# Shaping a minibinder against ADP-ribosylation factor

The target is ADP-ribosylation factor: MGNIFGNLLKSLIGKKEMRILMVGLDAAGKTTILYKLKLGEIVTTIPTIGVHVETVEYKNISFTVWDVGGQDKIRPLWRHYFQNTQGLIFVVDSNDRERVNEAGGLMRMLAEDELRDAVLLVFANKQDLPNAMNAAEITDKLGLHSLRHRNWYIQATCATSGDGLYEGLDWLANQLKNKK

The starting minibinder is: EEVRLTYEFVDEDREALERVRDELLRIVEEANRRSPERRFRSRYRIYELDGFYILSFTVYRED

This is the structural model for those sequences.
Amino acid sequence: MGNIFGNLLKSLIGKKEMRILMVGLDAAGKTTILYKLKLGEIVTTIPTIGVHVETVEYKNISFTVWDVGGQDKIRPLWRHYFQNTQGLIFVVDSNDRERVNEAGGLMRMLAEDELRDAVLLVFANKQDLPNAMNAAEITDKLGLHSLRHRNWYIQATCATSGDGLYEGLDWLANQLKNKK
Amino acid sequence: EEVRLTYEFVDEDREALERVRDELLRIVEEANRRSPERRFRSRYRIYELDGFYILSFTVYRED
């Protein structure tokens, strides 16, 4: 892993498992972000119908993207995927005012249950769009200031250009490096 | 340095997952044909968890 994102995460390389979970509503940009991390040369054109979880692993570090859609029938499996998660990345489509409250509900459900101890990074994605909500609006809509006893940060991003990804992941890596 | 990419599929029907597995195997074979310098390997398992079957399909590059 020799790109700038790989160099950023190298401070987490070691023997302790570093499990990072990325979630968000469909179409928020999670797969584009995973691709931009350039965690390998594996490029597949896999039909995505039916894919629920995608995980990229390198040494002790794993990034898991959970793409559940709205299907509640597999909810019992959430605990299986959420165990031992050190970092949670929540990706929000900043241009989707119709679904931002739904995104907030999902984030709070995750943050208040199995993932309450995880470091929380919010990517306010699609900031390149002219009518996108800014990070302050997203902070308010998601209710981030009401999260008590929670280590969180919000970063404006454009996943297609990569803007903001380094800054957000730098914050996350520093928090994970210092987590007891 | 080995990067691994794992796809997981969940279904109540094991045979549906077996069909997905077979299609993924064909996709990996085609990728190897198109890029012989970048030989990909795959591993899979199908297991049961909480009333569902889970196909775990992992792709990685053999160095």
């Amino acid at each position: 892993m020799g790109n700038i994102f790989g160099n950023l995460l190298k401070s987490l390389i070691g023997k302790k498992e570093m499990r990072i979970l990325m979630v968000g509503l469909d179409a928020a940009g999670k797969t584009t972000i995973l691709y931009k991390l350039k965690l390998g040369e594996i490029v597949t054109t896999i039909p995505t119908i039916g894919v629920h979880v995608e995980t990229v692993e390198y040494k002790n570090i794993s990034f898991t993207v959970w793409d559940v859609g709205g299907q509640d029938k597999i909810r019992p499996l959430w605990r299986h995927y959420f165990q031992n998660t050190q970092g949670l990345i929540f990706v929000v489509d900043s241009n989707d005012r119709e679904r931002v409250n739904e995104a907030g509900g999902l984030m709070r459900m995750l943050a208040e249950d199995e993932l309450r101890d995880a470091v929380l990074l919010v990517f306010a994605n699609k900031q390149d769009l002219p009518n996108a909500m800014n990070a302050a609006e997203i902070t308010d809509k998601l209710g981030l200031h009401s999260l008590r006893h929670r280590n969180w940060y919000i970063q404006a991003t454009c996943a297609t250009s990569g803007d903001g990804l380094y800054e957000g992941l730098d914050w996350l890596a520093n928090q994970l490096k210092n987590k007891k | 340095e080995e990067v691994r990419l794992t796809y997981e599929f969940v279904d109540e029907d094991r045979e549906a997952l077996e069909r997905v597995r077979d299609e993924l195997l064909r996709i990996v074979e085609e990728a190897n044909r198109r890029s012989p310098e970048r030989r990909f390997r795959s591993r899979y398992r199908i297991y049961e968890l909480d009333g569902f079957y889970i196909l775990s399909f992992t792709v990685y590059r053999e160095d």

Nothing here is measured in a lab: the structures are predicted, and each effect is judged from a computed assessment of the interface.

## The binder's first strand and its neighbors

The first mutant, Y7F/F52V, underperforms the starting design in silico. The binder's Phe7 keeps the partners tyrosine had and adds target Thr48. Binder Phe52, however, lay against target Ile74 and Leu77, whereas valine only grazes Lys73. Uncovering that hydrophobic patch is the likelier cost, and the starting design remains the parent sequence, on which the next mutant is built.

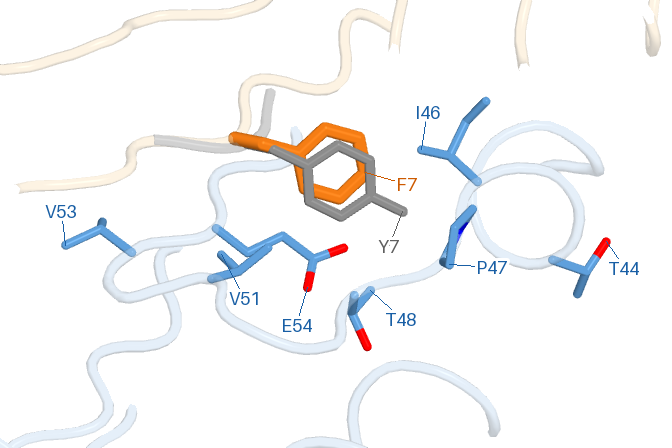
Y7F, with the old side chain in gray, the new one in orange, and target residues including Ile46, Thr48, Val51 and Glu54 in blue. The close-ups each come from a single predicted structure, whose polar contacts are dashed; only those that persist from model to model count as bonds in the text.

F9Y/V10I is expected to enhance affinity, and it becomes the parent sequence. Binder Tyr9 rests on target Gly50 and Val51, as phenylalanine did. Binder Ile10 retains valine's contacts with target His52, Ile74 and Leu77 and also reaches Tyr81. Its extra carbon may fill this hydrophobic site better, although neither mutation is tested alone.

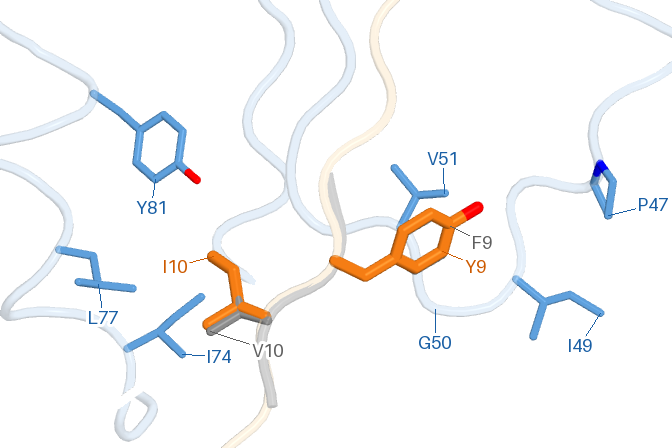
V10I and F9Y amid target Gly50, Val51, Ile74, Leu77 and Tyr81.

E8Y/L49K is computed to be unfavorable against this new parent sequence. Binder Tyr8 preserves the backbone hydrogen bonds to target His52 and Val53 and adds packing against Val53. At binder position 49, lysine keeps leucine's contact with target Leu77 but loses His80. Either the bulky ring or a charge beside a nonpolar surface could be responsible.

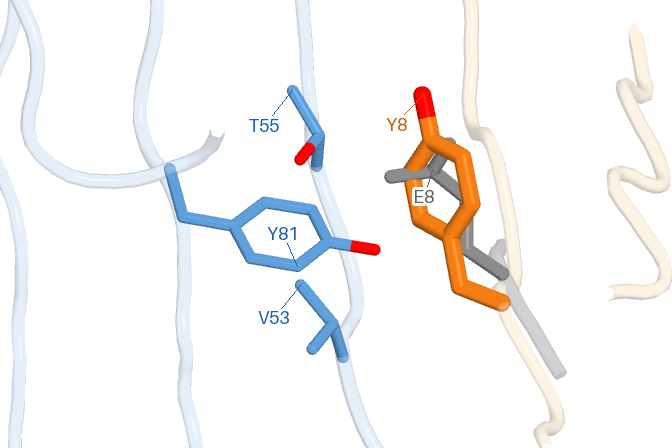
E8Y beside target Val53, Thr55 and Tyr81.

E8I/V59Y is also inferior by the score and is dropped. Binder Ile8 gains side-chain contact with target Val53, and binder Tyr59 extends from target Ile42 to Ile46, while the binder's Phe40 loses Ile42. The added packing does not explain the result, though isoleucine does put a purely nonpolar group near the hydroxyl of target Tyr81.

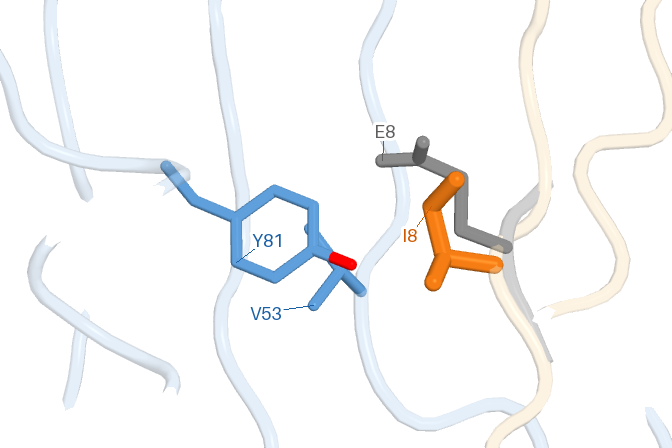
E8I with target Val53 and Tyr81.

## Around target Tyr81 and along the paired strands

The I10H/F52D mutant is expected to be a weaker binder than the parent sequence. Binder His10 forms a hydrogen bond with target Tyr81 but gives up Ile74. Binder Asp52 has no stable partner, where phenylalanine covered target Lys73, Ile74 and Leu77. A new polar bond probably cannot repay the loss of so much hydrophobic cover.

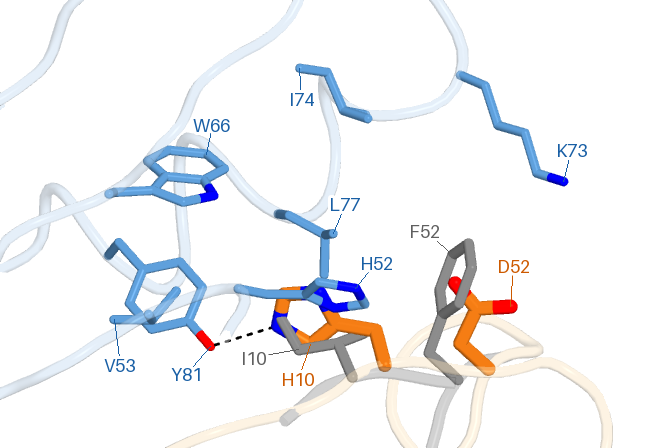
I10H and F52D near target His52, Lys73, Ile74, Leu77 and Tyr81.

E2P/E8D/V28A outperforms the parent sequence in silico, and all three mutations are carried forward. The binder's shorter Asp8 nestles against target Val53 and restores a hydrogen bond to Tyr81 that Glu8 lost when F9Y/V10I came in. Binder positions 2 and 28 only skim the target before and after. Asp8 thus offers the most visible explanation, though effects of the other two on the fold cannot be excluded.

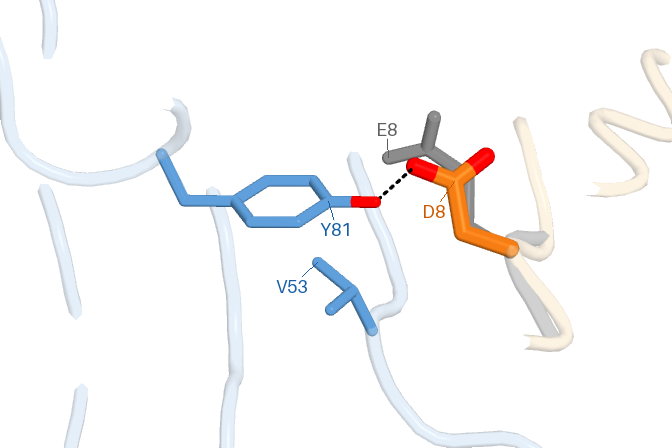
E8D next to target Val53 and Tyr81.

T6Q/Y7V/R38H is expected to reduce affinity. Binder Gln6 keeps the backbone pairing with target Thr55, but binder Val7 cannot reach target Thr48 and Val51 as tyrosine did, and binder His38 lets go of target Glu41. The binder's Asp8 also loses its backbone bond to target His52, suggesting that a large ring at position 7 may help seat the strand.

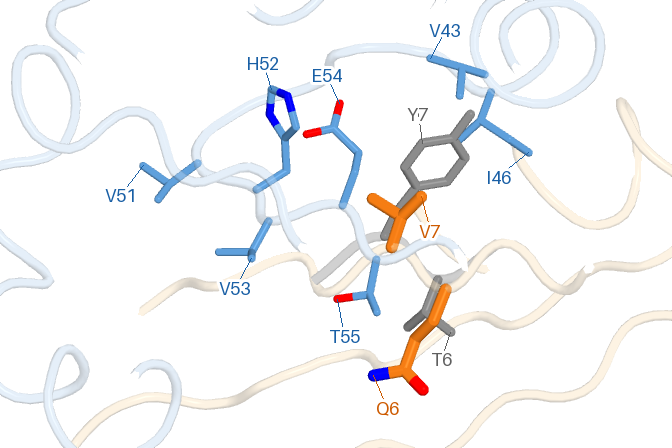
Y7V and T6Q opposite target Ile46, Val51, Glu54 and Thr55.

With S35H/F40Y, the score is essentially unchanged, so the parent sequence stays. Binder position 35 makes no lasting contact as either residue. Binder Tyr40 trades phenylalanine's packing against target Thr45 for a light touch on Val43 and Thr44, so this edge of the interface appears tolerant.

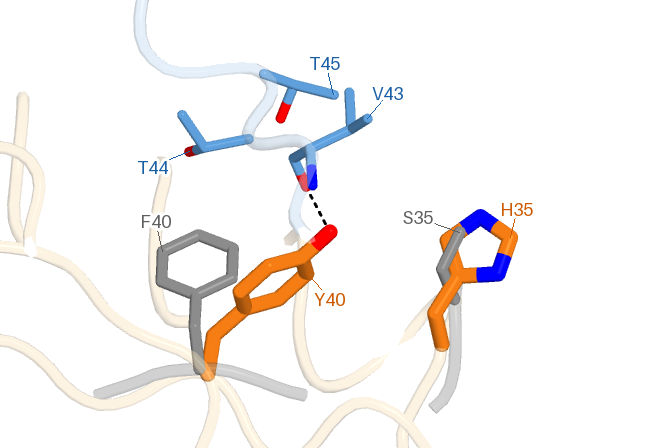
F40Y and S35H, shown with target Val43, Thr44 and Thr45.

D8S/Y9F is computed to be unfavorable. Binder Ser8 maintains the backbone pairing but loses both the packing and the hydrogen bond that aspartate made with target Tyr81. Binder Phe9 still lies on target Gly50 and Val51. The contacts point toward serine being too short, though the missing hydroxyl at position 9 could contribute.

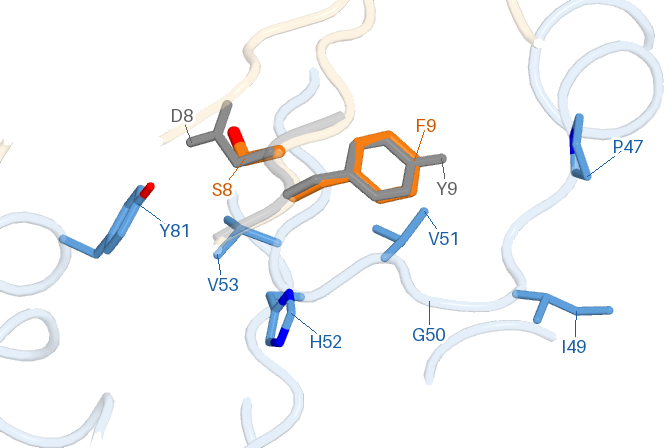
D8S and Y9F alongside target Gly50, Val51, Val53 and Tyr81.

## The target's Leu77 helix and Pro47 loop

D11P/L49K underperforms in silico. Binder position 11 has no persistent target contact either way, and binder Lys49 here meets target Leu77 and His80, just as leucine did. The binder's neighboring Asp50 does lose Leu77. Lysine may suit this surface poorly, or proline may strain the end of the binder's first strand.

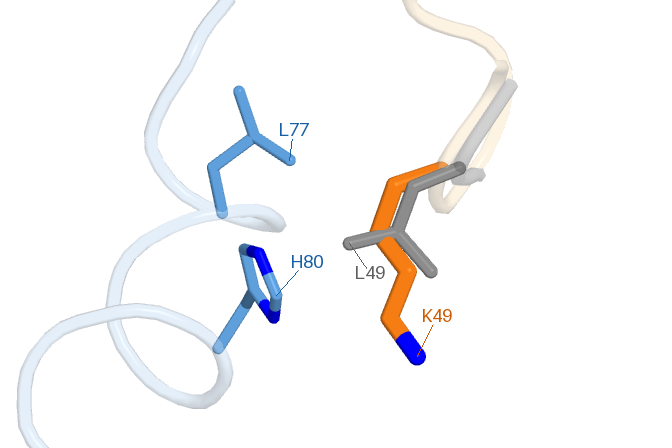
L49K by target Leu77 and His80.

I27R/Y47F is computed to be neutral and is not kept. Binder Arg27 keeps isoleucine's contact with target Pro47, bonds to its backbone and reaches Ile46, while binder Phe47 loses a faint contact with target His80. The gains may be offset elsewhere, since the binder's Tyr7 and Val59 part from target Ile46 and Ile42, respectively.

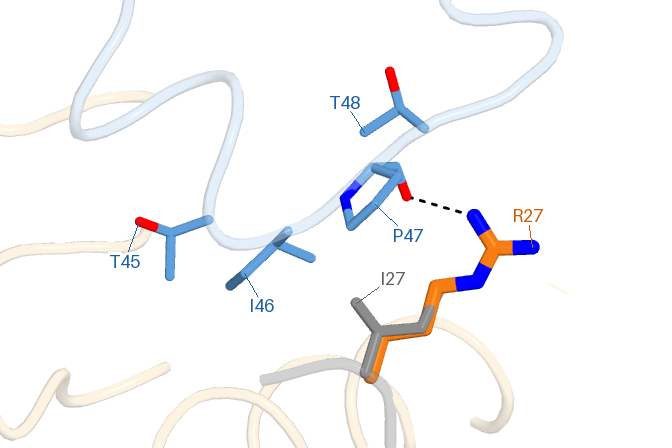
I27R with target Thr45, Ile46, Pro47 and Thr48.

Y9F/L49T is level with the parent sequence by the score and does not replace it. Binder Phe9 again matches tyrosine's contacts. Binder Thr49 holds target His80 but not Leu77, which the binder's Ile54 now touches, perhaps in compensation. The hydroxyl at position 9 looks dispensable, which strengthens the suspicion that serine was the problem in D8S/Y9F.

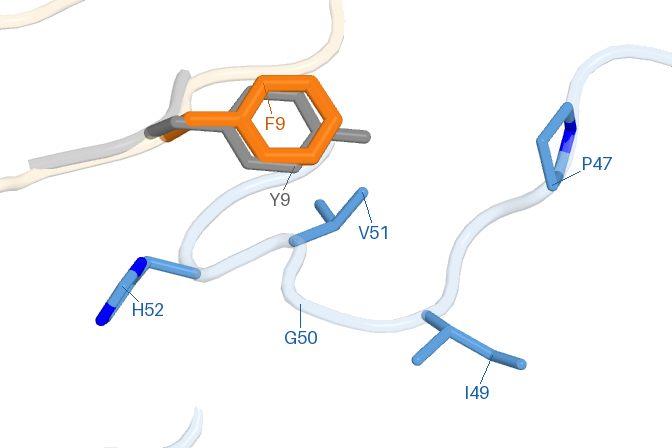
Y9F near target Ile49, Gly50, Val51 and His52.

## The edge near target Leu39 and Tyr58

V3I/T58S/Y60W is expected to leave affinity about where it is. Binder Ile3 retains valine's contact with target Tyr58 but loses Leu39. Binder position 58 stays out of the interface, and binder Trp60 merely brushes target Ile42, so its larger ring seems to find little to cover.

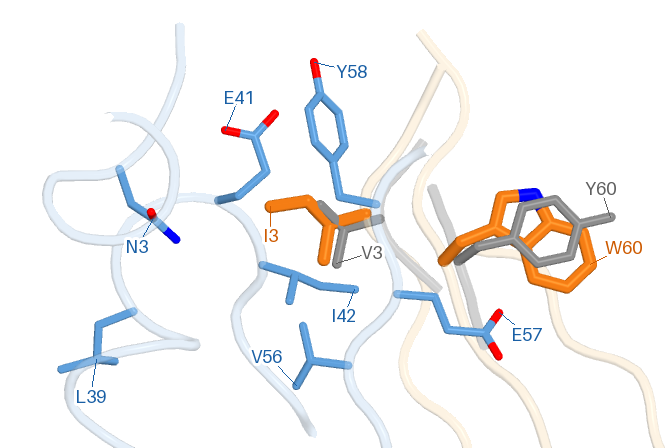
V3I and Y60W among target Leu39, Ile42 and Tyr58.

V3I/Y47F likewise makes no clear difference in silico, and the parent sequence stands. Binder Ile3 again drops target Leu39, and binder Phe47 again loses tyrosine's glancing contact with target His80. Each mutation has now appeared in two neutral mutants, which suggests that these peripheral contacts count for little.

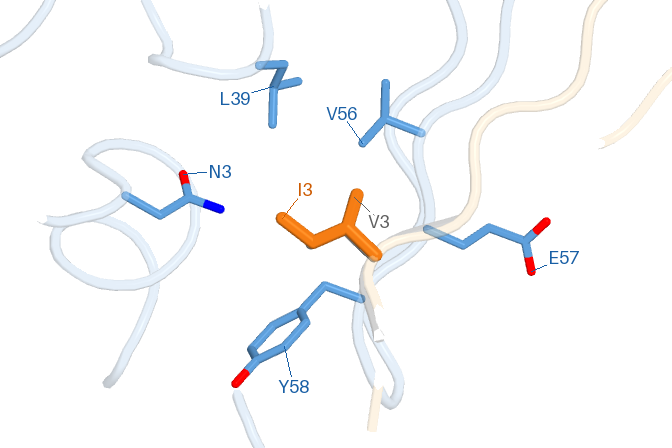
V3I beside target Leu39, Glu57 and Tyr58.

## The strand facing target Gly50 to Val53

Y9L/A28K is inferior to the parent sequence by the score. Binder Leu9 touches target Gly50 and Val51 as tyrosine did, and binder Lys28, like alanine, hardly meets target Ile46. The contacts leave the result unexplained. One possibility is that a flat ring covers the exposed backbone at a glycine better than a branched side chain does.

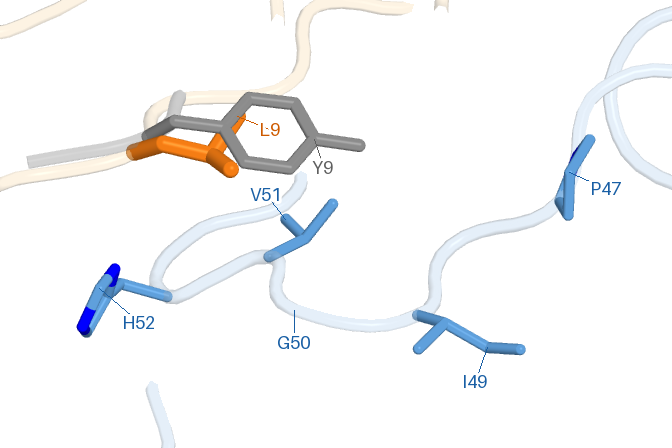
Y9L with target Pro47, Gly50 and Val51.

The V3G/Y9R/L49F mutant is expected to be a weaker binder. Binder Gly3 gives up valine's packing against target Leu39 and Tyr58. Binder Arg9 bonds to the backbone of target Gly50 but exchanges Val51 for His52, while binder Phe49 keeps leucine's partners. Losing the aromatic ring at position 9 would fit the previous result, although a more flexible Gly3 or bulkier Phe49 could also matter.

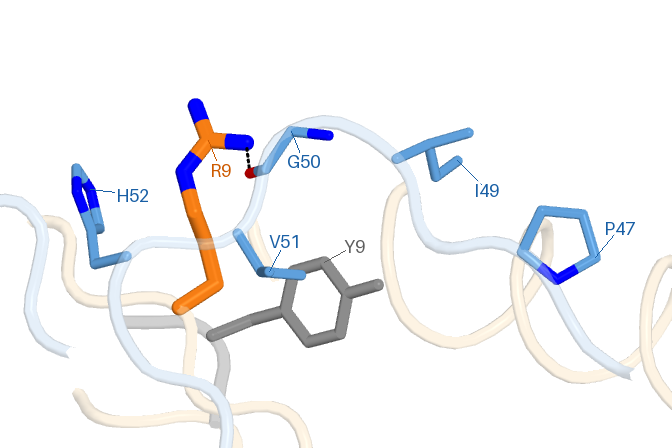
Y9R facing target Gly50, Val51 and His52.

I10S/A28W is computed to be unfavorable. Binder Ser10 makes a backbone bond with target Val51 but abandons isoleucine's whole site of His52, Ile74, Leu77 and Tyr81. The binder's Tyr7 also loses target Thr48 and Val51. Binder Trp28 gains a hold on target Ile42, apparently too little to make up for the vacated hydrophobic site.

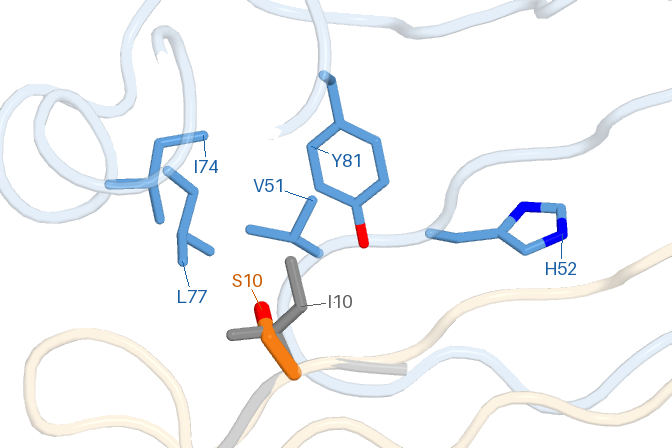
I10S amid target Val51, His52, Ile74, Leu77 and Tyr81.

D8Q/I27V/F40N performs on a par with the parent sequence in silico and is not adopted. Binder Gln8 loses aspartate's packing against target Val53 but preserves the hydrogen bond to Tyr81, hinting that this bond matters more than a negative charge. Binder Val27 still meets target Pro47, and binder Asn40 swaps packing against target Thr45 for a hydrogen bond to Thr44.

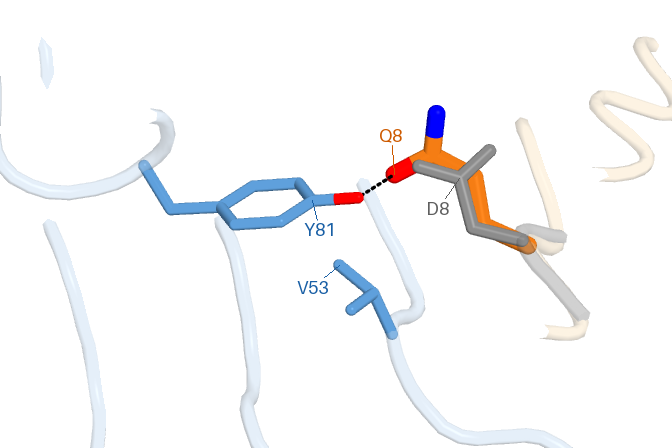
D8Q alongside target Val53 and Tyr81.

## The whole interface

The best design carries E2P/E8D/F9Y/V10I/V28A and is far superior to the starting design by the score.

Its sequence is: EPVRLTYDYIDEDREALERVRDELLRIAEEANRRSPERRFRSRYRIYELDGFYILSFTVYRED

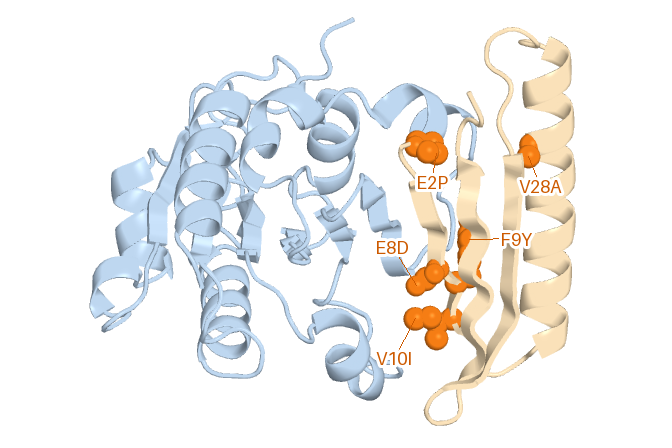
The final complex, with the target in pale blue, the binder in pale orange and the side chains that differ from the start as orange spheres.

The predictions favor a binder that extends the target's β-sheet. In the confidently modelled interface, binder Arg4, Thr6 and Asp8 pair through their backbones with target Glu57, Thr55, Val53 and His52. Along that strand, the favored side chains are a large aromatic at binder position 7, spanning target Ile46, Thr48, Val51 and Glu54, and tyrosine or phenylalanine at position 9, over target Gly50 and Val51. Binder position 8 does best with a polar side chain that bonds to target Tyr81, such as aspartate or glutamine.

The predictions also favor hydrophobic cover for target Ile74 and Leu77, supplied by binder Ile10 and Phe52 with Leu49 alongside. Binder positions 27, 35, 40, 47, 58 and 60 appear more forgiving. Because every mutant combines mutations, these preferences are inferences, but the computed results argue against small or polar residues at binder positions 10 and 52, removing the rings at 7 and 9, placing serine, isoleucine or tyrosine at 8, and putting lysine at 49.